The binder covers a mostly helical surface of the GAK system XXXCH domain-containing protein from Desulfonatronovibrio, along with a short stretch of loop. Charged, polar and hydrophobic side chains all lie in this patch.

Target: MDFKTLKSELEKVYANISQQIDNNSMPEVQSLQEFTRLSRMMPMLAEDEWIGEAEDFAHLATQLLQAAKKNDFKTVVQLADSLDDAQRFCHKTFR

Starting nanobody: QVQLQESGGGLVQAGGSLRLSCAASGNTDSIYVMGWYRQAPGKEREFVAAINSRGSTEYADSVKGRFTISRDNAKNTVYLQMNSLKPEDTAVYYCASGSRRYWGQGTQVTVSS

Folding the sequences together gives this model.
């Protein structure tokens, strides 16, 4: 899977998750598992300048999944806010 | 859960400088990115600058080279140093901590020609 394909799939899955959070609904665990899986691929495709940010993004995704499994919606909201802002650093290309 | 306190706005002549501050308090452990947005009269709110917990920064093209965002991790505070100010920089500047619905009250920056 190339970077542009991975980015597109991540954006699609995250948009659905984000919409549910905005509607005050807990996202489905299956969607969060797929989001986490895709997020963990980002460091493998990241350039040196932003590989650390890709790793941070994947860690936040893992925390989001774990908070949802604990039914901790307050933490889910806060992590989604962090992921929204973190995207600026993972969507950035230095090209 | 997170409170943001902005300060440092004001009236300044074109070519001048201002430094904005944003202090975060409350449940700050989950804050990964802090940043600044602005809204000029009659325009939509726009991104200005952001900094992550690693110190990496992002800037809107319109402010690159003139504005510098920095972070004091011990104080949970971010600063926006605004140099070479232009009349088009006139706006209300908002601090954000990643919240989609929680912004500070904003601080007015007015740049006179």
């Amino acid at each position: 899977m190339d970077f542009k394909t991975l980015k597109s799939e991540l954006e699609k899955v995250y948009a659905n998750i984000s919409q549910q959070i905005d509607n005050n609904s807990m996202p489905e665990v299956q969607s969060l598992q797929e989001f986490t899986r895709l997020s963990r691929m980002m460091p493998m495709l990241a350039e040196d300048e932003w590989i650390g940010e890709a790793e941070d993004f994947a860690h936040l995704a893992t925390q989001l999944l774990q908070a949802a499994k604990k039914n901790d919606f307050k933490t889910v909201v806060q992590l989604a806010d962090s992921l929204d802002d973190a995207q600026r650093f993972c969507h950035k290309t230095f090209r | 859960q997170v409170q943001l306190q902005e300060s440092g706005g004001g009236l300044v002549q074109a070519g001048g400088s201002l430094r904005l501050s944003c202090a975060a308090s409350g449940n700050t452990d989950s804050i990964y990115v802090m940043g600044w947005y602005r809204q000029a009269p009659g325009k939509e709110r726009e991104f200005v600058a952001a900094i992550n917990s690693r110190g990496s920064t992002e800037y809107a093209d319109s402010v690159k080279g003139r504005f510098t965002i920095s972070r004091d991790n011990a104080k949970n505070t971010v600063y926006l140093q605004m140099n070479s100010l232009k009349p088009e920089d006139t706006a209300v500047y908002y601090c954000a901590s990643g919240s989609r619905r929680y912004w500070g009250q904003g601080t007015q920056v007015t740049v006179s020609s």

All structures and outcomes here are computer predictions, and none comes from an experiment. Numbering runs sequentially along each chain, with no antibody scheme. Mutations are always in the binder, and each mutant is compared with the parent sequence, the best design so far.

## Mutant 1

What does S56R do in CDR2? The starting design has no reliable pose, so Ser56 has no known contacts.

Result: The calculation strongly favors it, and it becomes the parent sequence. Arg56 forms salt bridges with target Glu49 and Glu53, hydrogen-bonds to the Glu49 backbone and rests against Trp50 and Phe89. A long, positive side chain probably anchors the loop at this acidic, aromatic spot.

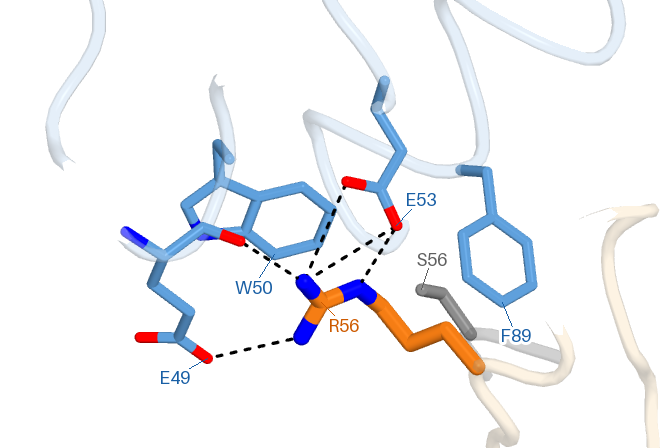
S56R with target Glu49, Trp50, Glu53 and Phe89 (old side chain gray, new one orange, target blue). Dashes in these pictures mark polar contacts in a single prediction; the description keeps to bonds found in a majority of the models.

## Mutant 2

How does Y32H+G98D+R101N fare? In CDR1, Tyr32 hydrogen-bonds to target Asp56 and touches Ala86. In CDR3, Gly98 grazes target Asp85, and Arg101 pairs with Asp81.

Result: It ranks far worse, with no reliable pose. Removing a positive charge and adding a negative one beside target aspartates may contribute.

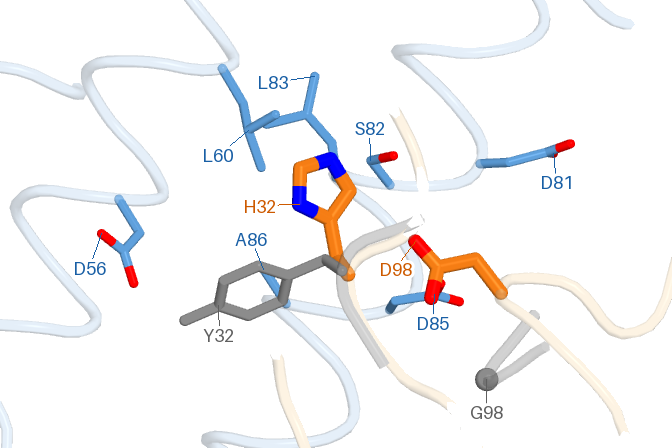
Y32H and G98D, laid onto the parent's pose, with target Asp56, Asp81, Asp85 and Ala86.

## Mutant 3

What about Y32Q, replacing the ring that meets target Asp56 and Ala86?

Result: This ranks worse. Gln32 touches target Leu60, Ser82, Asp85 and Ala86 but misses Asp56. Tyrosine's reach to that aspartate seems to matter.

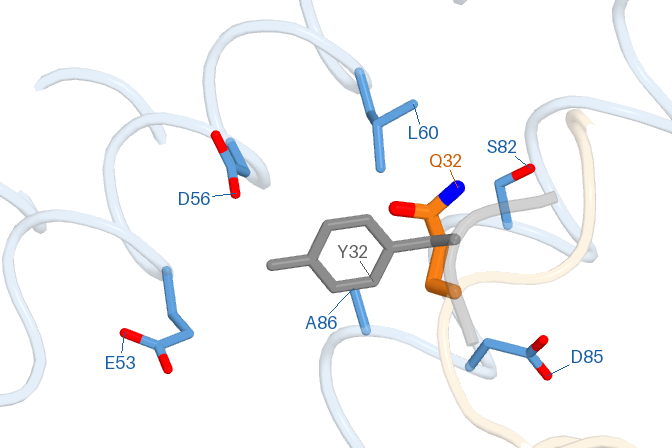
Y32Q with target Asp56, Leu60, Asp85 and Ala86.

## Mutant 4

What follows from Y32F+S53T+R101T? Tyr32 bonds to target Asp56, Ser53 in CDR2 brushes it, and Arg101 pairs with target Asp81.

Result: The calculation disfavors it. Phe32 keeps the packing without the hydrogen bond, Thr53 stays marginal, and Thr101 replaces the salt bridge with a hydrogen bond. Either lost interaction could be responsible.

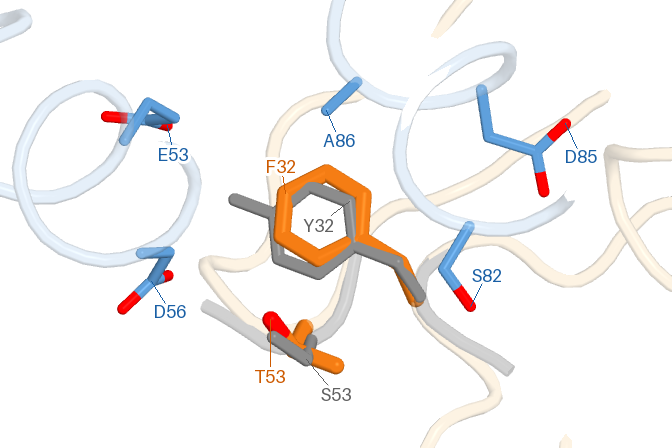
Y32F and S53T with target Glu53, Asp56 and Ala86.

## Mutant 5

How does V33F+R100G+R101S compare? Val33 in CDR1 sits against target Asp85, Phe89 and Phe94. Arg100 lies near the like-charged target Arg88, and Arg101 pairs with Asp81.

Result: It is strongly disfavored, and no dependable pose emerges. Phe33 may be too bulky, though both CDR3 arginines are also gone.

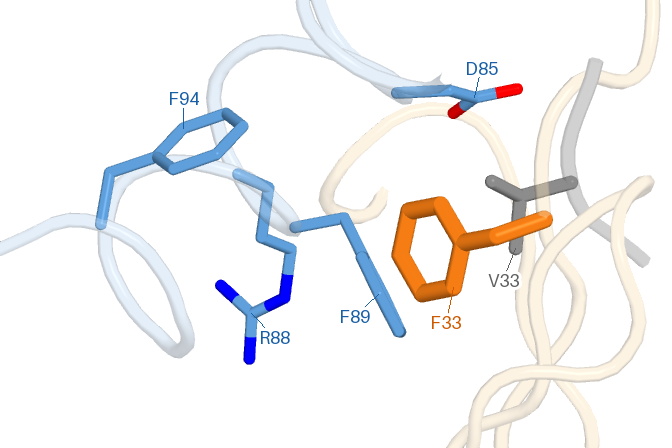
V33F with target Asp85, Arg88, Phe89 and Phe94.

## Mutant 6

What happens with V33I+S53H+G98L? Val33 meets target Phe89, while Ser53 and Gly98 only skim target Asp56 and Asp85, respectively.

Result: The ranking is far worse, and the pose is uncertain. Every mutation adds bulk, so crowding is plausible.

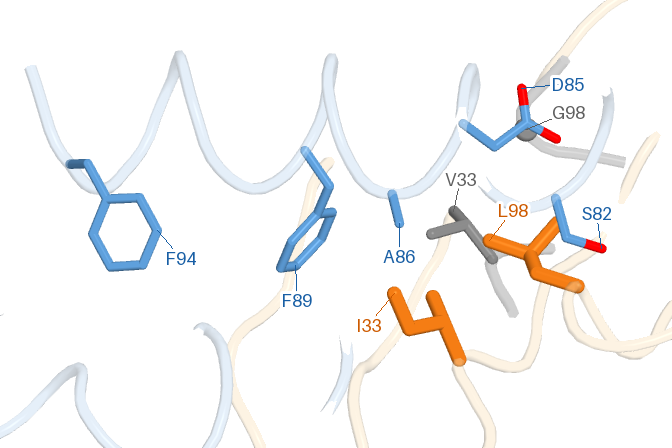
V33I and G98L with target Asp85, Phe89 and Phe94.

## Mutant 7

What does S30V+G35N+Y102K do? In CDR1, Ser30 touches target Gln78 and bonds through its backbone to Ser82, while Gly35 has no steady partner. Tyr102 in CDR3 grazes target Gln78 and Asp81.

Result: It ranks far better and becomes the parent sequence. The pose shifts: Val30 adds contact with target Leu79, Asn35 hydrogen-bonds to Asp85 and Arg88, and Lys102 makes no steady contact. Binder Arg100 now reaches target Ser18 and Asp22. Any of these changes may help.

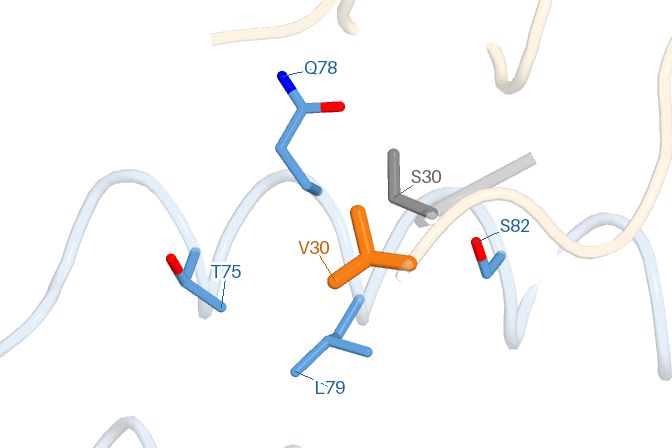
S30V with target Gln78, Leu79 and Ser82.

## Mutant 8

How does N27T+N35D+R56G fare? Asn27 in CDR1 brushes target Thr75, Asn35 bonds to Asp85 and Arg88, and Arg56 pairs with Glu49 and Glu53.

Result: The calculation strongly disfavors it and finds no trustworthy pose. Glycine cannot form arginine's salt bridges, and Asp35 may repel target Asp85.

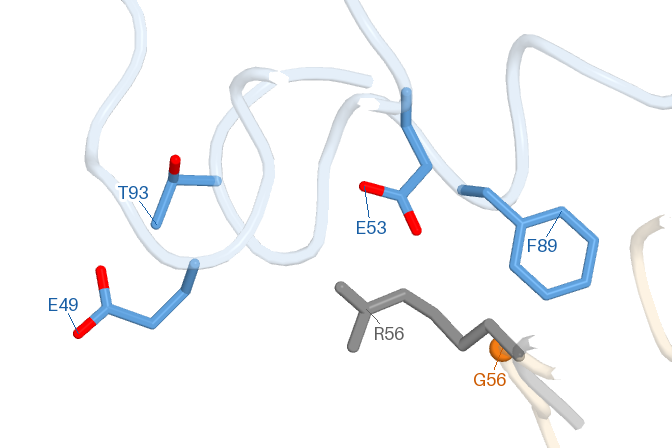
R56G with target Glu49, Glu53, Phe89 and Thr93.

## Mutant 9

What about Y32F+R54K? Tyr32 hydrogen-bonds to target Asp56. Arg54 in CDR2 pairs with that aspartate and bonds to the target's Gly52 backbone.

Result: This ranks far worse. Phe32 still touches Asp56 and Lys54 keeps the salt bridge, but both hydrogen bonds disappear. Ring and charge alone appear insufficient.

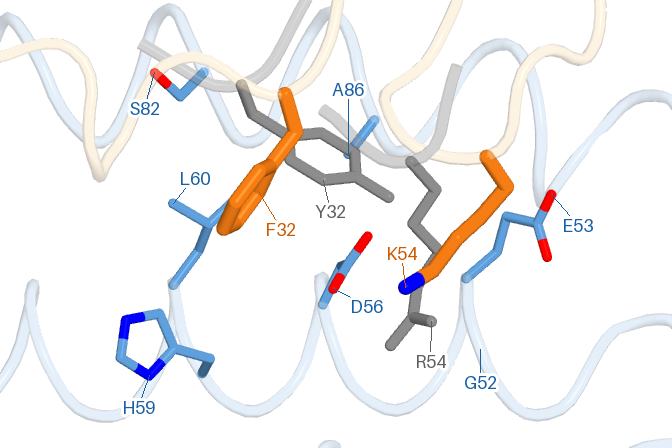
R54K and Y32F with target Gly52, Glu53, Asp56 and Leu60.

## Mutant 10

What comes of N52Y+T57P in CDR2? Asn52 bonds to target Glu53 and touches Phe89, which Thr57 only grazes.

Result: It is heavily disfavored. Tyr52 rests on Glu53 without the bond, Pro57 has no steady contact, and binder Val33 and Ala50 lose target Phe89. The larger ring or rigid proline may distort the loop.

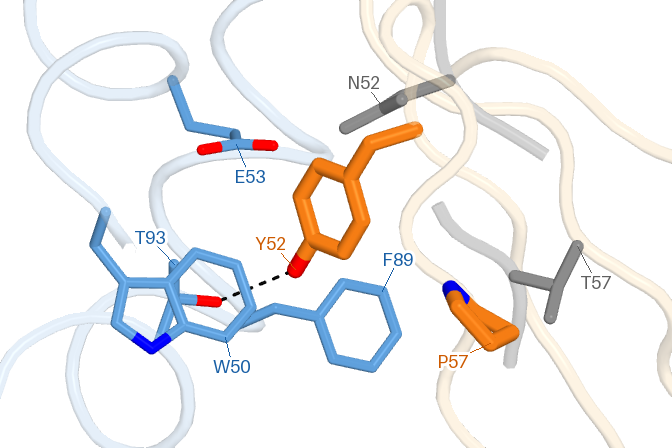
N52Y and T57P with target Trp50, Glu53 and Phe89.

## Mutant 11

What does the reversion V30S do? Val30 lies against target Gln78 and Leu79, its backbone bonded to Ser82.

Result: The mutant ranks worse. Ser30 keeps the backbone bond but loses the packing, suggesting that valine's nonpolar surface contributed to mutant 7's gain.

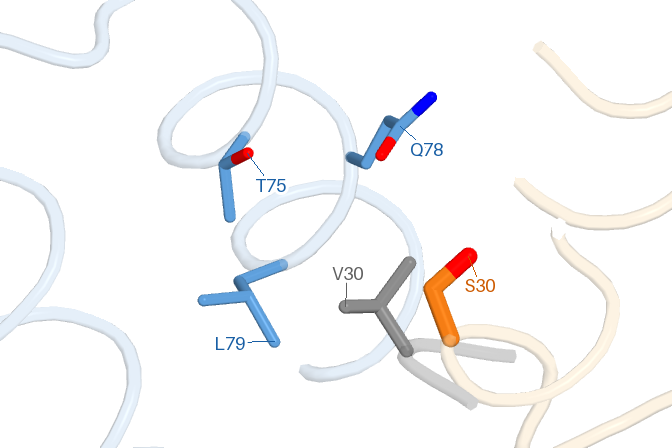
V30S with target Thr75, Gln78 and Leu79.

## Mutant 12

How does N27T+E58R+G98A compare? Asn27 skims target Thr75, Glu58 in CDR2 touches Phe89 and Lys92, and the Gly98 backbone bonds to Asp85.

Result: It ranks far worse. Thr27 remains peripheral, Arg58 sits near target Arg88, and Ala98 loses the backbone bond. Charge repulsion is one likely cost.

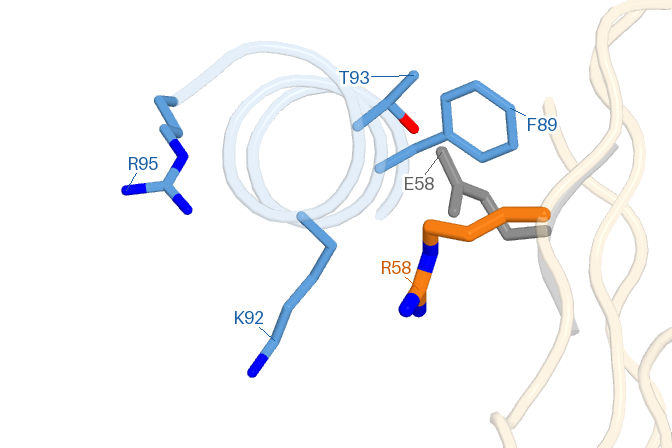
E58R with target Phe89, Lys92 and Thr93.

## Mutant 13

What happens with V30E+I31Y+R56K? Val30 contacts target Gln78 and Leu79, neighboring Ile31 brushes Ser82, and Arg56 pairs with Glu49 and Glu53.

Result: The calculation disfavors it. Glu30 and Tyr31 make no steady contact, and Lys56 keeps the Glu53 salt bridge but drops the one to Glu49. Both loops may share the cost.

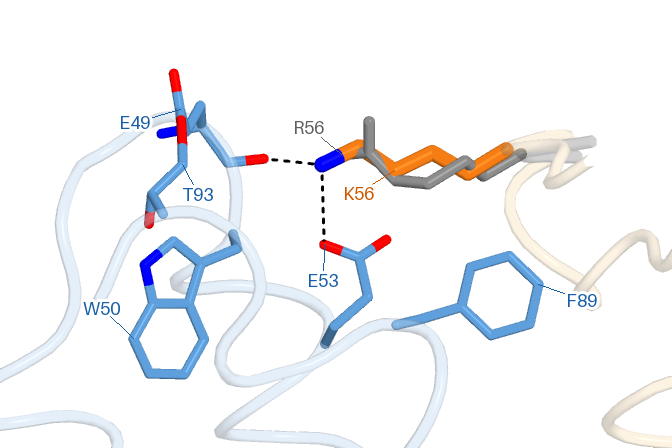
R56K with target Glu49, Glu53 and Phe89.

## Mutant 14

What does S97R+S99G do in CDR3? Both serines lie lightly against target Asp81, with Ser97 also near Asp85 and Ser99 near Asp84.

Result: The ranking is essentially unchanged, and the parent sequence stays. Arg97 bonds to target Gln78 and Ser82 and pairs with Asp81, while the Gly99 backbone bonds to Asp84. Binder Arg100 loses contacts with Asp81, perhaps offsetting these gains.

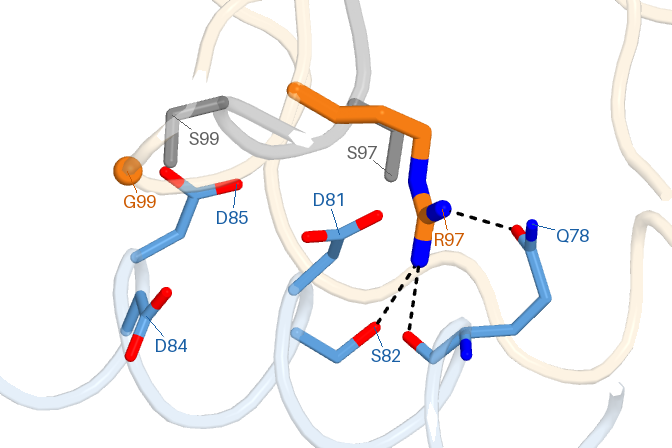
S97R and S99G with target Gln78, Asp81, Ser82 and Asp84.

## Mutant 15

What about V33L, where valine meets target Asp85 and Phe89?

Result: The calculation strongly disfavors it. Leu33 keeps both partners, but binder Tyr32 loses its bond to target Asp56 and binder Ala50 leaves Phe89. The longer side chain probably displaces its neighbors.

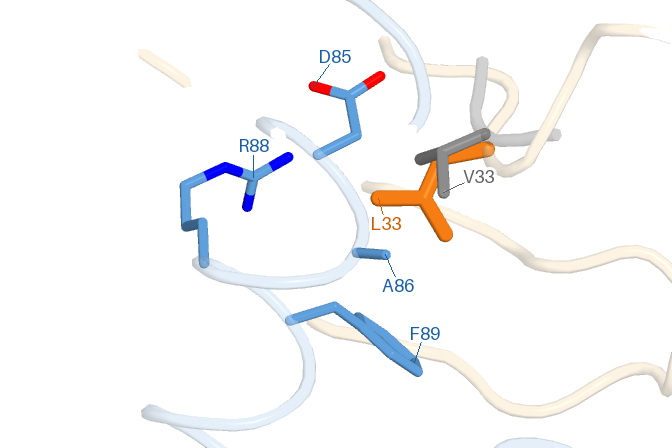
V33L with target Asp85, Ala86 and Phe89.

## Mutant 16

How does T57W+R101S fare? Thr57 grazes target Phe89, and Arg101 now only brushes target Gln78 and Asp81.

Result: It ranks better and becomes the parent sequence. Trp57 remains marginal, while Ser101 hydrogen-bonds to Gln78 and Asp81, and binder Ser97 also bonds to Gln78. A small polar residue may let CDR3 settle closer, though neither mutation is tested alone.

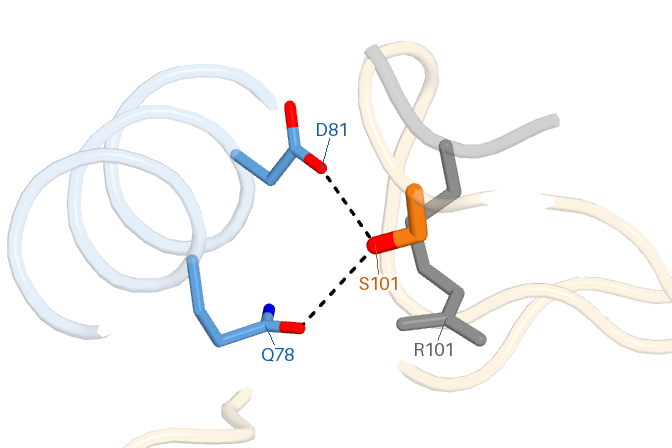
R101S with target Gln78 and Asp81.

## Mutant 17

What follows from Y32R+R56Y+S99I? Tyr32 bonds to target Asp56 and Ser82, Arg56 pairs with Glu49 and Glu53, and Ser99 skims Asp81.

Result: This ranks far worse. Arg32 touches target Asp56 and Leu60 without those bonds, Tyr56 touches Glu53 and Phe89 without salt bridges, and Ile99 stays peripheral. The lost polar interactions probably explain it.

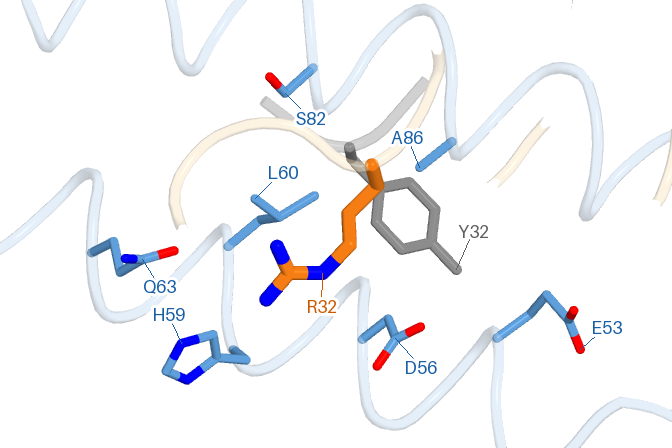
Y32R with target Asp56, Leu60, Ser82 and Ala86.

## Mutant 18

What does R54L+R56S do? Arg54 pairs with target Asp56, and Arg56 with target Glu49 and Glu53.

Result: It is disfavored. Leu54 keeps the packing, and Ser56 bonds to Glu53 and touches Phe89, but neither forms a salt bridge. This acidic patch seems to prefer positive partners.

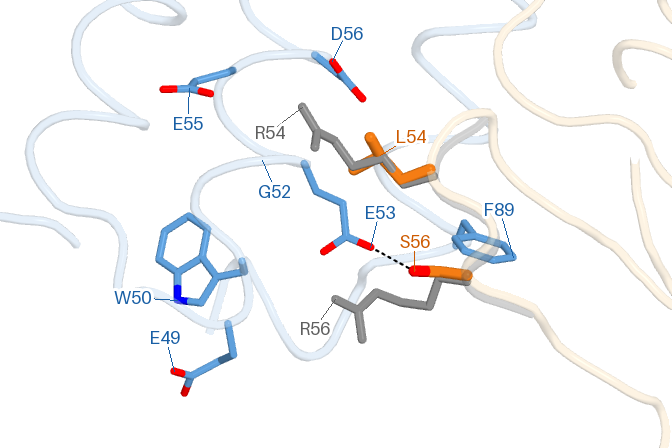
R54L and R56S with target Glu49, Glu53, Asp56 and Phe89.

## Mutant 19

How does N52S compare? Asn52 now contacts just target Phe89.

Result: It ranks about the same and is not carried forward. Ser52 keeps that contact, so the amide appears dispensable.

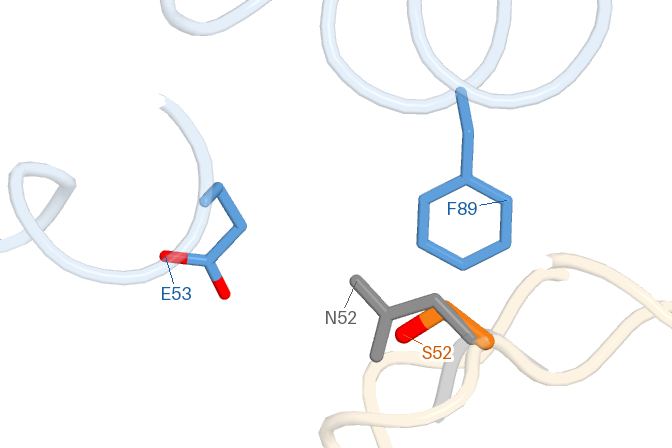
N52S with target Glu53 and Phe89.

## What the predictions favor

The best design is mutant 16, carrying S30V+G35N+S56R+T57W+R101S+Y102K. It ranks far better than the start and has a confidently predicted interface.

Final nanobody: QVQLQESGGGLVQAGGSLRLSCAASGNTDVIYVMNWYRQAPGKEREFVAAINSRGRWEYADSVKGRFTISRDNAKNTVYLQMNSLKPEDTAVYYCASGSRSKWGQGTQVTVSS

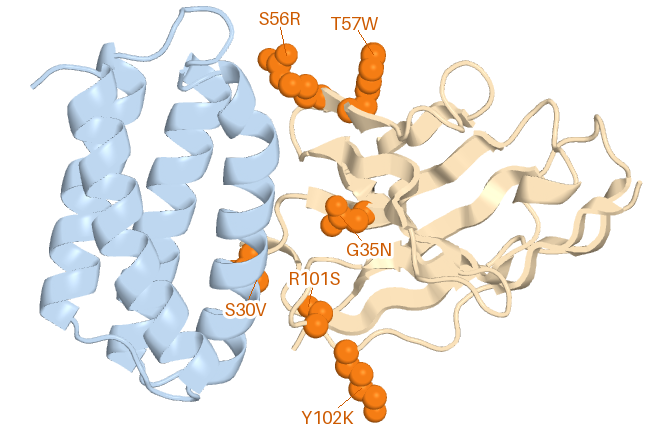
The final complex, with target pale blue, binder pale orange and side chains that differ from the start as orange spheres.

The predictions favor arginine at binder position 56, facing target Glu49 and Glu53, and Tyr32 bonded to target Asp56. They also favor valine at 30, against target Gln78 and Leu79, and at 33, against Asp85 and Phe89. Position 52 accepts asparagine or serine.

Other preferences are less certain, because these positions change only in combination. Binder Arg54 pairs with target Asp56, Asn35 bonds to Asp85 and Arg88, and Glu58 pairs with Arg88. In CDR3, Arg100 meets target Asp22, Asp81 and Asp84, and Ser101 bonds to Gln78 and Asp81.

The calculations argue against enlarging Val33, replacing Tyr32, giving up the CDR2 arginines, or placing like charges beside target Asp85 or Arg88. They favor charges matched to their local partners, with compact side chains around target Phe89.